# Side-chain changes in a minibinder against a putative pre-16S rRNA nuclease

The surface that the binder covers on this target, a putative pre-16S rRNA nuclease from Armatimonadota, has two parts. One is a largely hydrophobic loop running into a strand, and the other is a neighbouring helical face. Charged side chains border both.

Target sequence: MRIAALDYGAKRVGVAVANTELGIPLPAGILPNDLEQIVNWLQRENIERVVVGAPYLMWGEKGERVQEIERFAESLSQRLGIPVELLDERLTTIEAERRLRESNARCAKRKQAVDAVAAALLLEIYLRRLGI

Starting binder, 69 residues: SKVMELRRKFRLFLYGYVAYVLYGADPAVFERYGEETLAIFESMSDEERTKGPKLSVRDMERIREVLRQ

Modelled complex:
């Protein structure tokens, strides 16, 4: 099964892919936050399931960010006809590390790769939950 | 086996690349593991490639894309 993880941002989306038979996520780049471009990319990659990171507030509350991500995930699922799941980030270091890494990344090339690597880390967490 | 060695090198490539991107580690680390992963894959016969977990040519091409960056 080919699974993609999306690190959803306001302007751009980090992407990672894994084949569950190998079980190793790979950063796969950055896309504009444009539903049509994201749909086309996922179709070309033969993706069968999508995971999107969701930064819930502590105590389980949804912020405006998570509500936006939910709307995006629903639109994506409808366009692709495949499962799109949210991954709860609350007890992970992904969001804190993302902010720190962006402030500490000094090379423009590394800054551009951060979102794709974040997507790979999301995918690794998801695969671990599946026992892969 | 070559499949087990491939998987180990592939994971080392991933973590080396993560260390480079997130923590500024020496890029030579992930580059070496990426090259070794590709070399192992290219040394495998068609029979070896089909007996273990299905190894994707697309996964190898994605490593090549990262190394070209």
């Amino acid at each position: 099964m080919r699974i993609a993880a999306l690190d959803y941002g306001a302007k751009r989306v980090g992407v990672a892919v894994a084949n569950t038979e190998l079980g190793i996520p790979l950063p796969a780049g950055i896309l504009p936050n444009d539903l049509e471009q994201i749909v086309n990319w996922l179709q070309r990659e033969n993706i069968e399931r999508v995971v999107v990171g969701a930064p819930y507030l502590m105590w389980g509350e949804k912020g405006e960010r998570v509500q936006e991500i939910e709307r995006f995930a629903e639109s994506l699922s409808q366009r692709l006809g495949i499962p799109v799941e949210l991954l709860d980030e609350r007890l992970t270091t992904i969001e804190a590390e993302r902010r720190l890494r962006e402030s500490n990344a000094r090379c423009a090339k590394r800054k551009q790769a951060v979102d794709a690597v974040a997507a790979a880390l999301l995918l690794e967490i998801y695969l671990r939950r599946l026992g892969i | 086996s070559k499949v087990m060695e491939l998987r180990r090198k592939f994971r080392l490539f991933l973590y080396g690349y993560v260390a480079y991107v997130l923590y500024g580690a020496d890029p030579a680390v992930f580059e070496r593991y990426g090259e070794e992963t590709l070399a192992i894959f290219e040394s495998m016969s068609d029979e070896e490639r089909t007996k273990g977990p299905k190894l994707s040519v697309r996964d190898m091409e994605r490593i090549r894309e990262v190394l070209r960056q």

The binder's first helix lies across target residues L22, I24, P25, L26 and P27, then reaches A113, V114 and V117 on the helical face. Its third helix meets the target's E21, L22, L26 and A28, and the charged pair R2 and E45.

Every structure and outcome here is a computed prediction, and no binding has been measured. Each variant is made from the best design so far and compared with it.

## L55Q

Against the target, L55Q makes for a better predicted binder. Leucine 55, in the third helix, rests against target L22, whereas glutamine lies against target R2 and N19. An amide plausibly suits these polar neighbours, although no specific hydrogen bond appears. The change is carried forward.

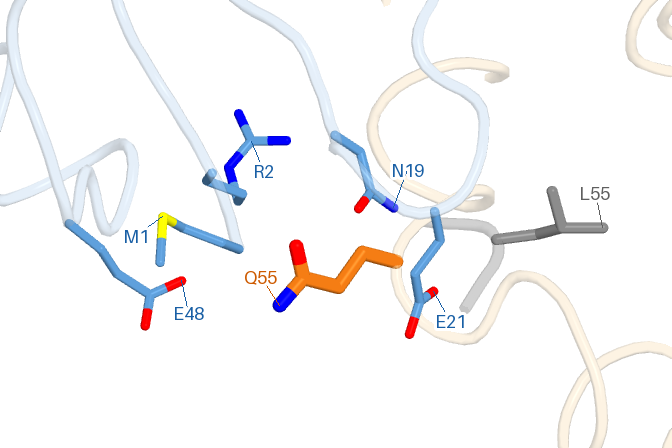
L55Q near target R2, N19 and E21, with the old binder laid onto the new pose, the old side chain gray, the new one orange and target residues blue. These views use one predicted model apiece and draw its polar contacts as dashes; some don't hold up in repeat predictions, and the text doesn't count them.

## V66I

Due to V66I, the modelled interaction is reinforced. Valine, near the end of the third helix, has no steady contact with the target, but isoleucine reaches target P27. The extra carbon probably extends the hydrophobic contact, though several first-helix contacts also shift and may contribute. The best design so far now carries L55Q and V66I.

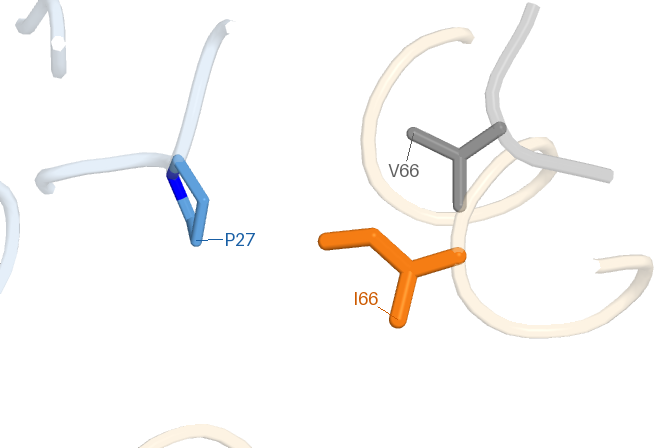
V66I beside target P27.

## R7G

R7G is predicted to destabilize the complex severely. Arginine 7, in the first helix, donates hydrogen bonds to the backbone of target E21 and L22. With glycine, the binder can no longer be placed reliably on the target. Glycine cannot make those side-chain bonds and also tends to loosen a helix, so either effect could be responsible. R7 stays.

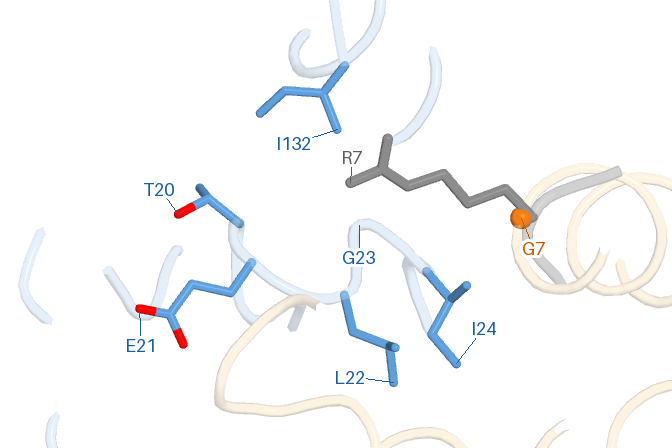
R7G near target E21, L22 and I24, with the variant laid onto the earlier design's pose.

## S56E

The prediction for S56E is a setback. Serine 56, in the third helix, only grazes target L22, while glutamate leans on it more fully. Placing a carboxylate against a hydrophobic side chain may cost more in lost hydration than the contact repays. Contacts also rearrange along the first helix, so the cause is uncertain. Serine is retained.

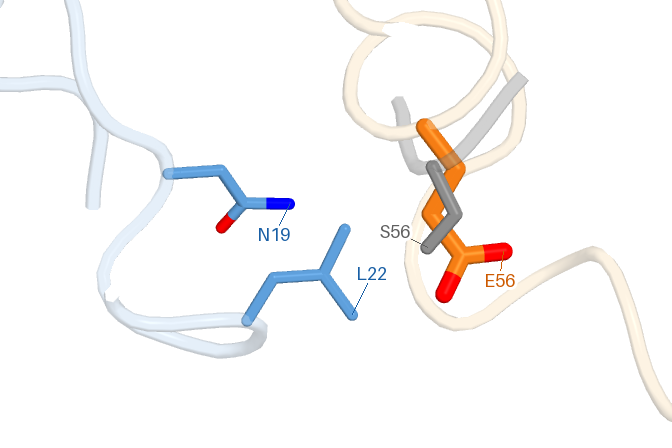
S56E with target N19 and L22.

## F10L

F10L makes for a binder that is expected to hold the target better. Phenylalanine 10, in the first helix, sits against target I24, P25 and L26. Leucine keeps I24 and L26 and trades P25 for target L22, while the binder's R7, R11 and F13 gain contacts along the same stretch. A smaller, aliphatic side chain may let the helix settle more comfortably. F10L joins the best design so far.

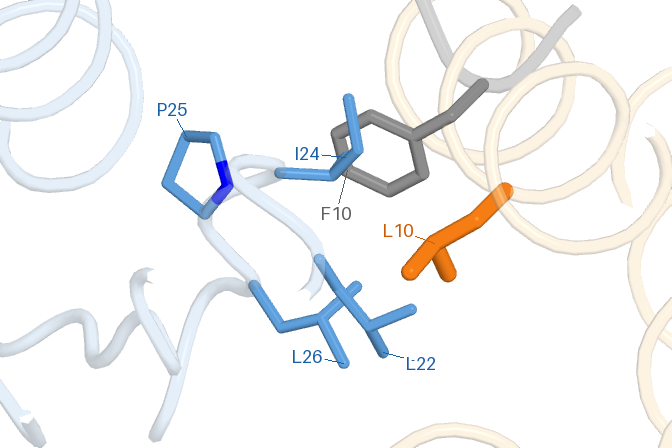
F10L among target L22, I24, P25 and L26.

## L22P

Due to L22P in the binder, the computed interaction is badly undermined. This leucine, late in the first helix, touches target R101, V114 and V117, and proline keeps only R101. Losing the valines is a likely cause. Proline also lacks the backbone NH needed for helical hydrogen bonding and may distort the end of the helix. The change is dropped.

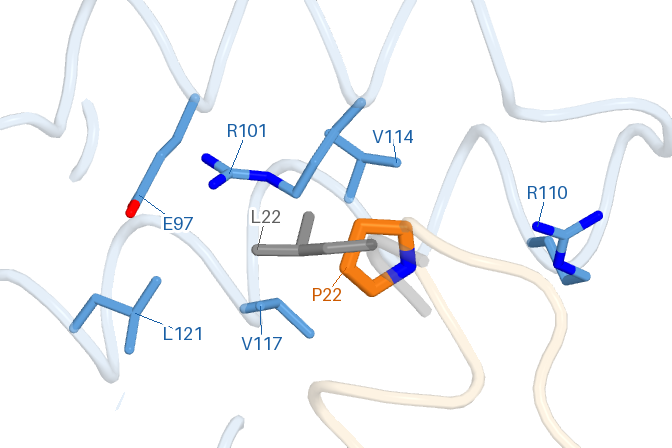
Binder L22P facing target R101, V114 and V117.

## L10I

L10I leaves the predicted stability of the complex about the same. Leucine touches target L22, I24 and L26, whereas isoleucine keeps only I24. New contacts elsewhere, including binder I63 against target L26, may compensate. Both aliphatic isomers seem to serve here, and with no clear gain L10 remains.

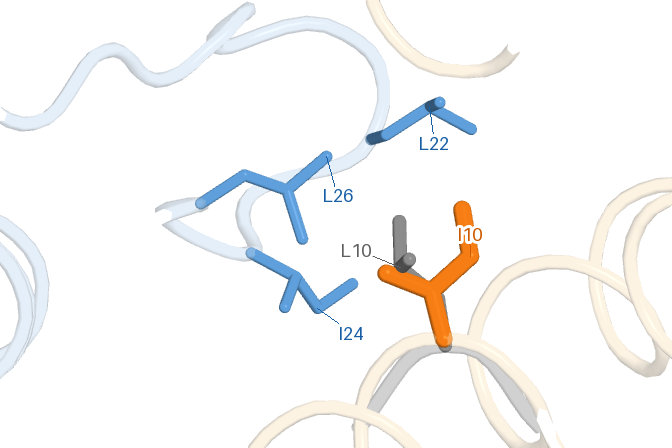
L10I with target L22, I24 and L26.

## L22F

For binder L22F, the computed result is a neutral change. Phenylalanine preserves leucine's contacts with target R101, V114 and V117, reaches target L121, and forms a hydrogen bond from its backbone to R101. The additions bring no clear benefit. Set beside proline, this suggests that covering the valines from an intact helix is enough. Leucine is kept.

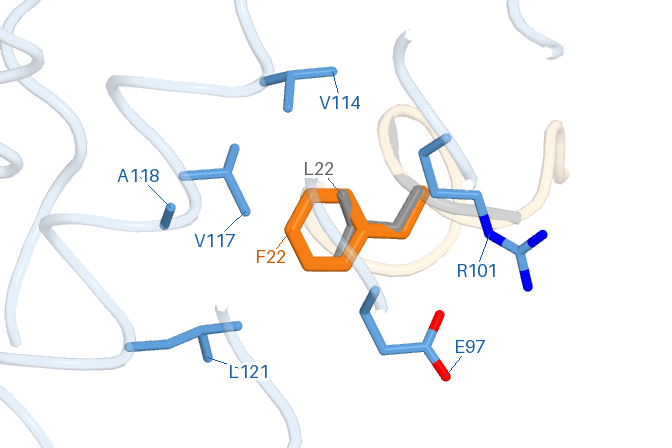
Binder L22F near target R101, V114, V117 and L121.

## D59L and R62K

Together, D59L and R62K make for a worse predicted binder. Both lie in the third helix. Leucine 59 keeps aspartate's contact with target L26 and adds target N19. Lysine 62 keeps arginine's salt bridge to target E45 and its contact with A28, but loses L26 and no longer sits close to the like charge of target R2. A hydrophobic group beside polar N19 could be costly, as could the lost packing, and this variant cannot separate them. Neither change is kept.

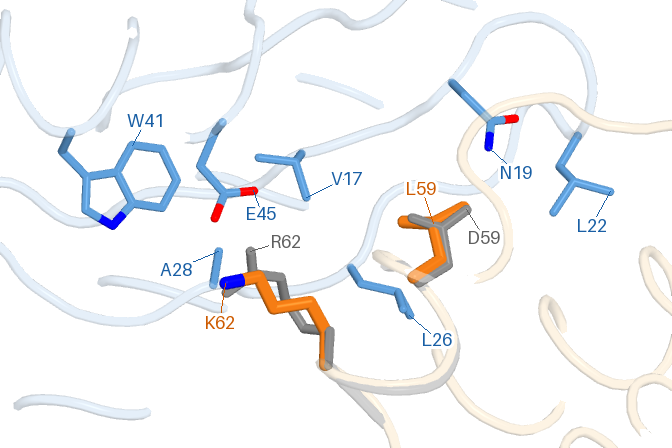
D59L and R62K with target N19, L26, A28 and E45.

## V18R

With V18R, the modelled interaction is undermined. Valine 18, in the first helix, rests on target V117. Arginine keeps that contact, reaches target L121 and forms a salt bridge with target E124, while binder Y15 loses its packing against E124. The salt bridge may not repay the cost of crowding Y15 and bringing charge onto a hydrophobic patch. Valine stays.

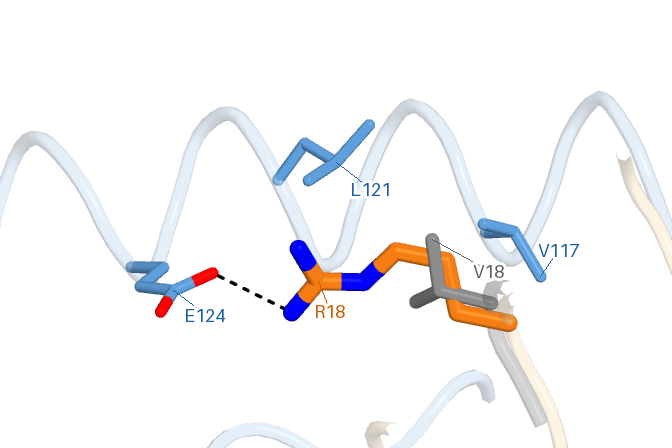
V18R beside target V117, L121 and E124.

## D59S

D59S is expected to leave the complex about as stable as before. Aspartate lies against target L26, whereas serine hydrogen-bonds to target N19. One small interaction may be replacing another, and the negative charge at this position appears dispensable. The best design so far keeps D59.

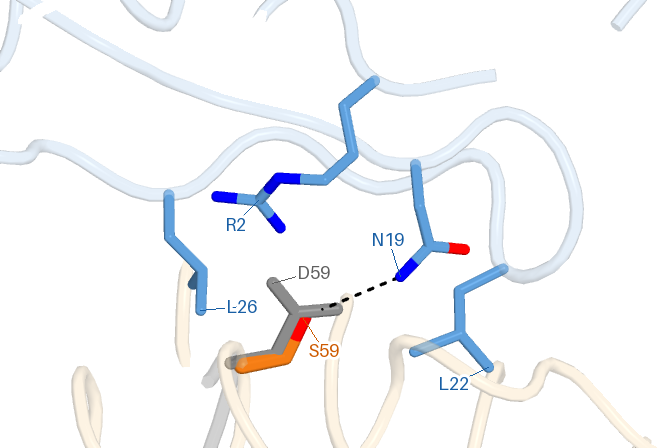
D59S near target R2, N19 and L26.

## L6K

L6K amounts to a large predicted setback. Leucine 6, early in the first helix, touches target L22, and the lysine variant yields no dependable binding arrangement. Charge may be unwelcome against that hydrophobic residue, or the leucine may support the binder's own fold. There are no reliable new contacts to settle the matter, and the change is discarded.

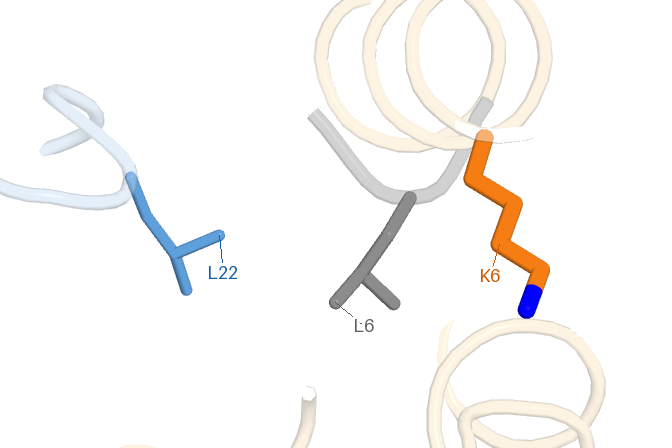
L6K beside target L22, with the variant superimposed on the earlier design's pose.

## Y20F

Against the target, Y20F makes for an essentially unchanged binder in the prediction. Tyrosine 20, in the first helix, lies along target R110, which phenylalanine only brushes. Neither the hydroxyl group nor the closer contact seems to contribute much. Y20 is retained.

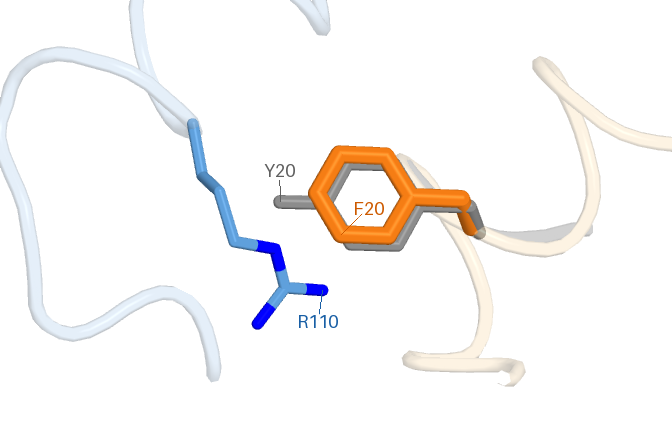
Y20F next to target R110.

## R62I

After R62I, the computed strength of the interaction is undisturbed. Isoleucine keeps arginine's contacts with target L26 and A28. It gives up the salt bridge to target E45 but also removes a positive charge near target R2. The lost attraction and the relieved repulsion may roughly cancel, which is why a salt bridge should be read together with its neighbours. R62 remains.

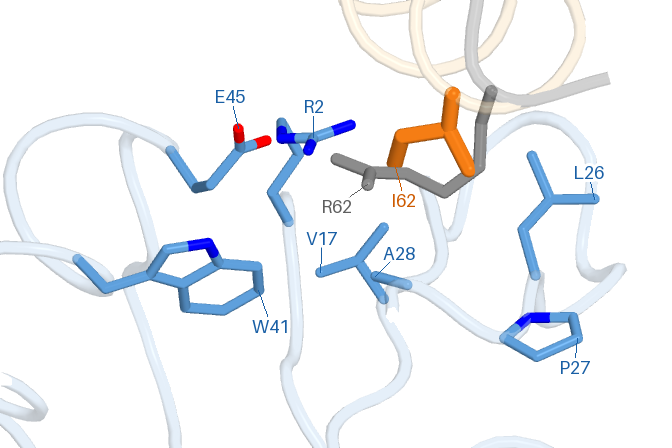
R62I among target R2, L26, A28 and E45.

## L14R and R62A

L14R with R62A strongly destabilizes the modelled complex. Leucine 14, in the middle of the first helix, sits on target I24 and P25. Arginine keeps both and forms a salt bridge with target E124, while binder Y15 loses its hydrogen bond and packing there. Alanine 62 gives up target E45 and A28 and scarcely reaches L26.

The disturbance of Y15 echoes V18R, and R62I suggests that the E45 salt bridge is expendable. However, alanine also removes packing that isoleucine preserves, so the loss cannot be assigned to L14R alone. Both changes are dropped.

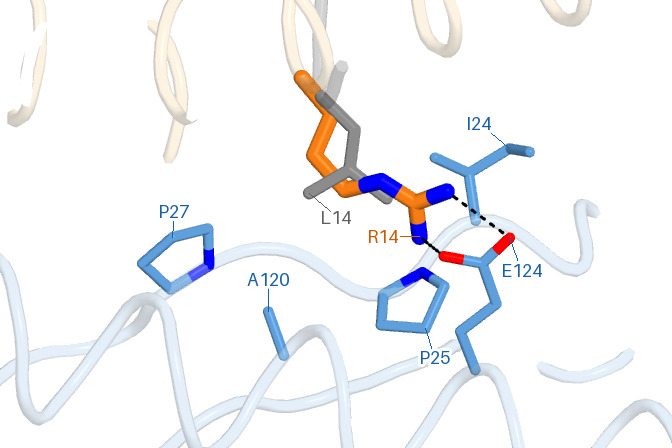
L14R with target I24, P25 and E124.

## Y23D and P53V

The predicted result of Y23D with P53V is an improvement. Tyrosine 23, at the end of the first helix, has no lasting target contact, whereas aspartate forms a salt bridge with target R99. At the start of the third helix, valine 53 touches target L22 just as proline does, and nearby binder T50 gains a hydrogen bond to target E21. Binder R58 loses both its salt bridge to target E45 and its proximity to target R2. This variant alone cannot apportion the credit, and both changes are carried forward.

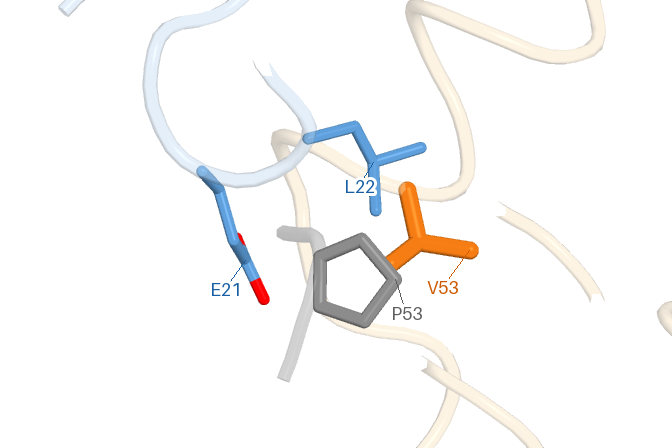
P53V beside target E21 and L22.

## L14F

L14F makes for a binder of about the same expected strength. Leucine touches target I24 and P25, while phenylalanine touches P25, P27 and A120. Binder Y15 gains a hydrogen bond to target R128, and binder D59 loses one to target N19. The site seems to accommodate a larger hydrophobic group by exchanging contacts. L14 stays.

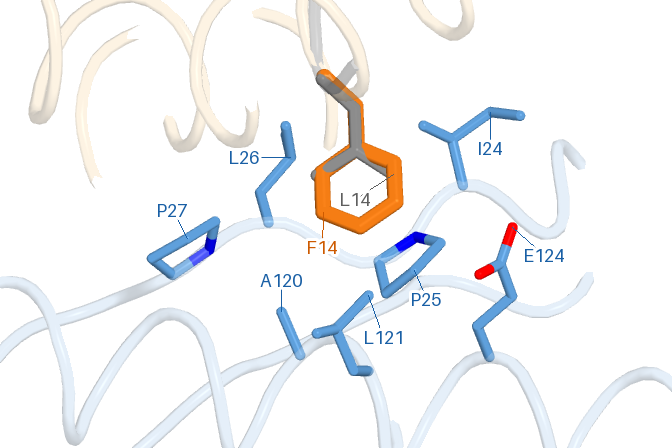
L14F among target I24, P25, P27 and A120.

## F13Y and L14F

With F13Y and L14F together, the predicted interaction is about as strong as before. Phenylalanine 14 again trades target I24 for P27 and A120. One position earlier, phenylalanine 13 rests against target L26, which tyrosine only skims. Since L14F alone is also neutral, close contact from position 13 appears to matter little in this setting. Neither change is adopted.

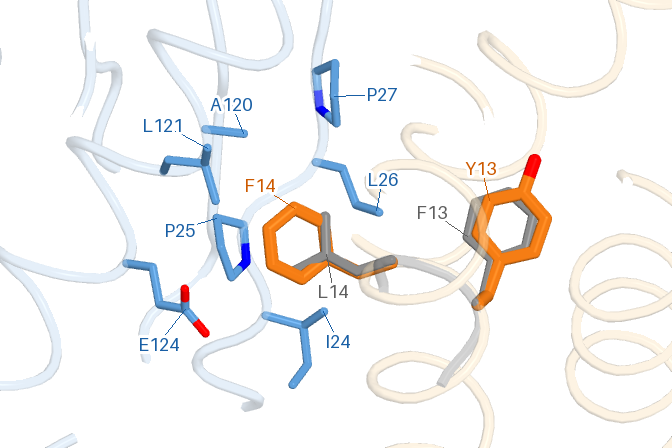
F13Y and L14F near target I24, P25, L26, P27 and A120.

## D23Y

D23Y leaves the computed stability of the complex essentially unchanged. Restoring tyrosine removes the salt bridge to target R99 and leaves only a glancing contact with target R110. Because V53 is still present, this reversal separates the earlier pair and points to P53V as the main source of that gain. Valine may let the start of the third helix fit the target loop better, although its own contacts do not show why. D23 is retained.

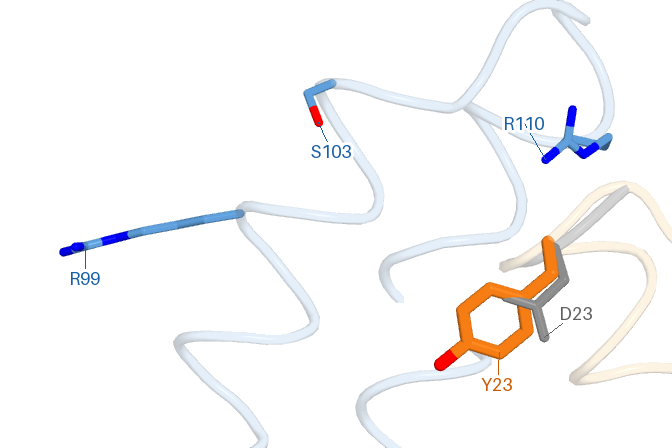
D23Y with target R99, S103 and R110.

## The design with F10L, Y23D, P53V, L55Q and V66I

The best design overall carries these five changes. It is predicted to bind far better than the starting design, and its interface is modelled with confidence.

Final sequence: SKVMELRRKLRLFLYGYVAYVLDGADPAVFERYGEETLAIFESMSDEERTKGVKQSVRDMERIREILRQ

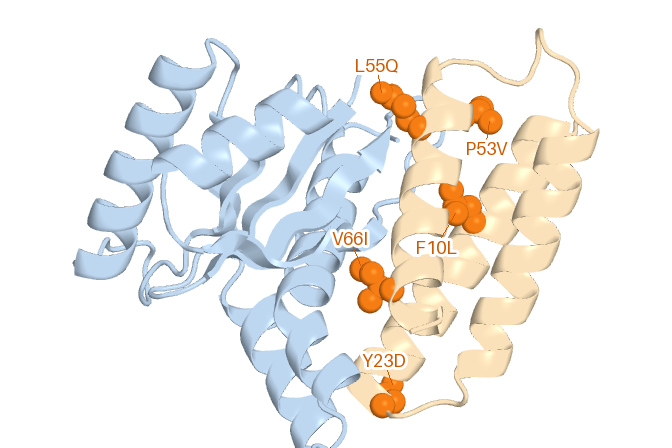
The whole final complex, with the target pale blue, the binder pale orange and the side chains that differ from the start shown as orange spheres.

## What this target wants from a binder

The predictions favor a hydrophobic first helix spanning both parts of the site. Over the target stretch from L22 to P27, they favor leucine at binder position 6, leucine or isoleucine at 10, and leucine or phenylalanine at 14. Around target V117, the interface rests on binder Y17, V18 and V21, with leucine or phenylalanine at 22, although positions 17 and 21 are untested. Polar contacts flank this core: binder R7 bonds to the target loop's backbone, and binder Y15 to target E124.

In the third helix, the predictions favor valine over proline at 53, glutamine over leucine at 55, serine over glutamate at 56, and isoleucine over valine at 66. Neither Q55 nor I66 is a steady contact in the final model, so their benefit may be partly indirect. Binder positions 20, 23, 59 and 62 each tolerate a substitution, though D59L with R62K fares worse.

The predictions argue against glycine at binder position 7, proline at 22, and new charge against the target's hydrophobic residues, as at binder positions 6, 18, 56 and possibly 14. Both variants that reach target E124 with an arginine disturb binder Y15 and fare worse. On this surface, the predictions favor well-fitted hydrophobic side chains and preserved hydrogen bonds over additional salt bridges.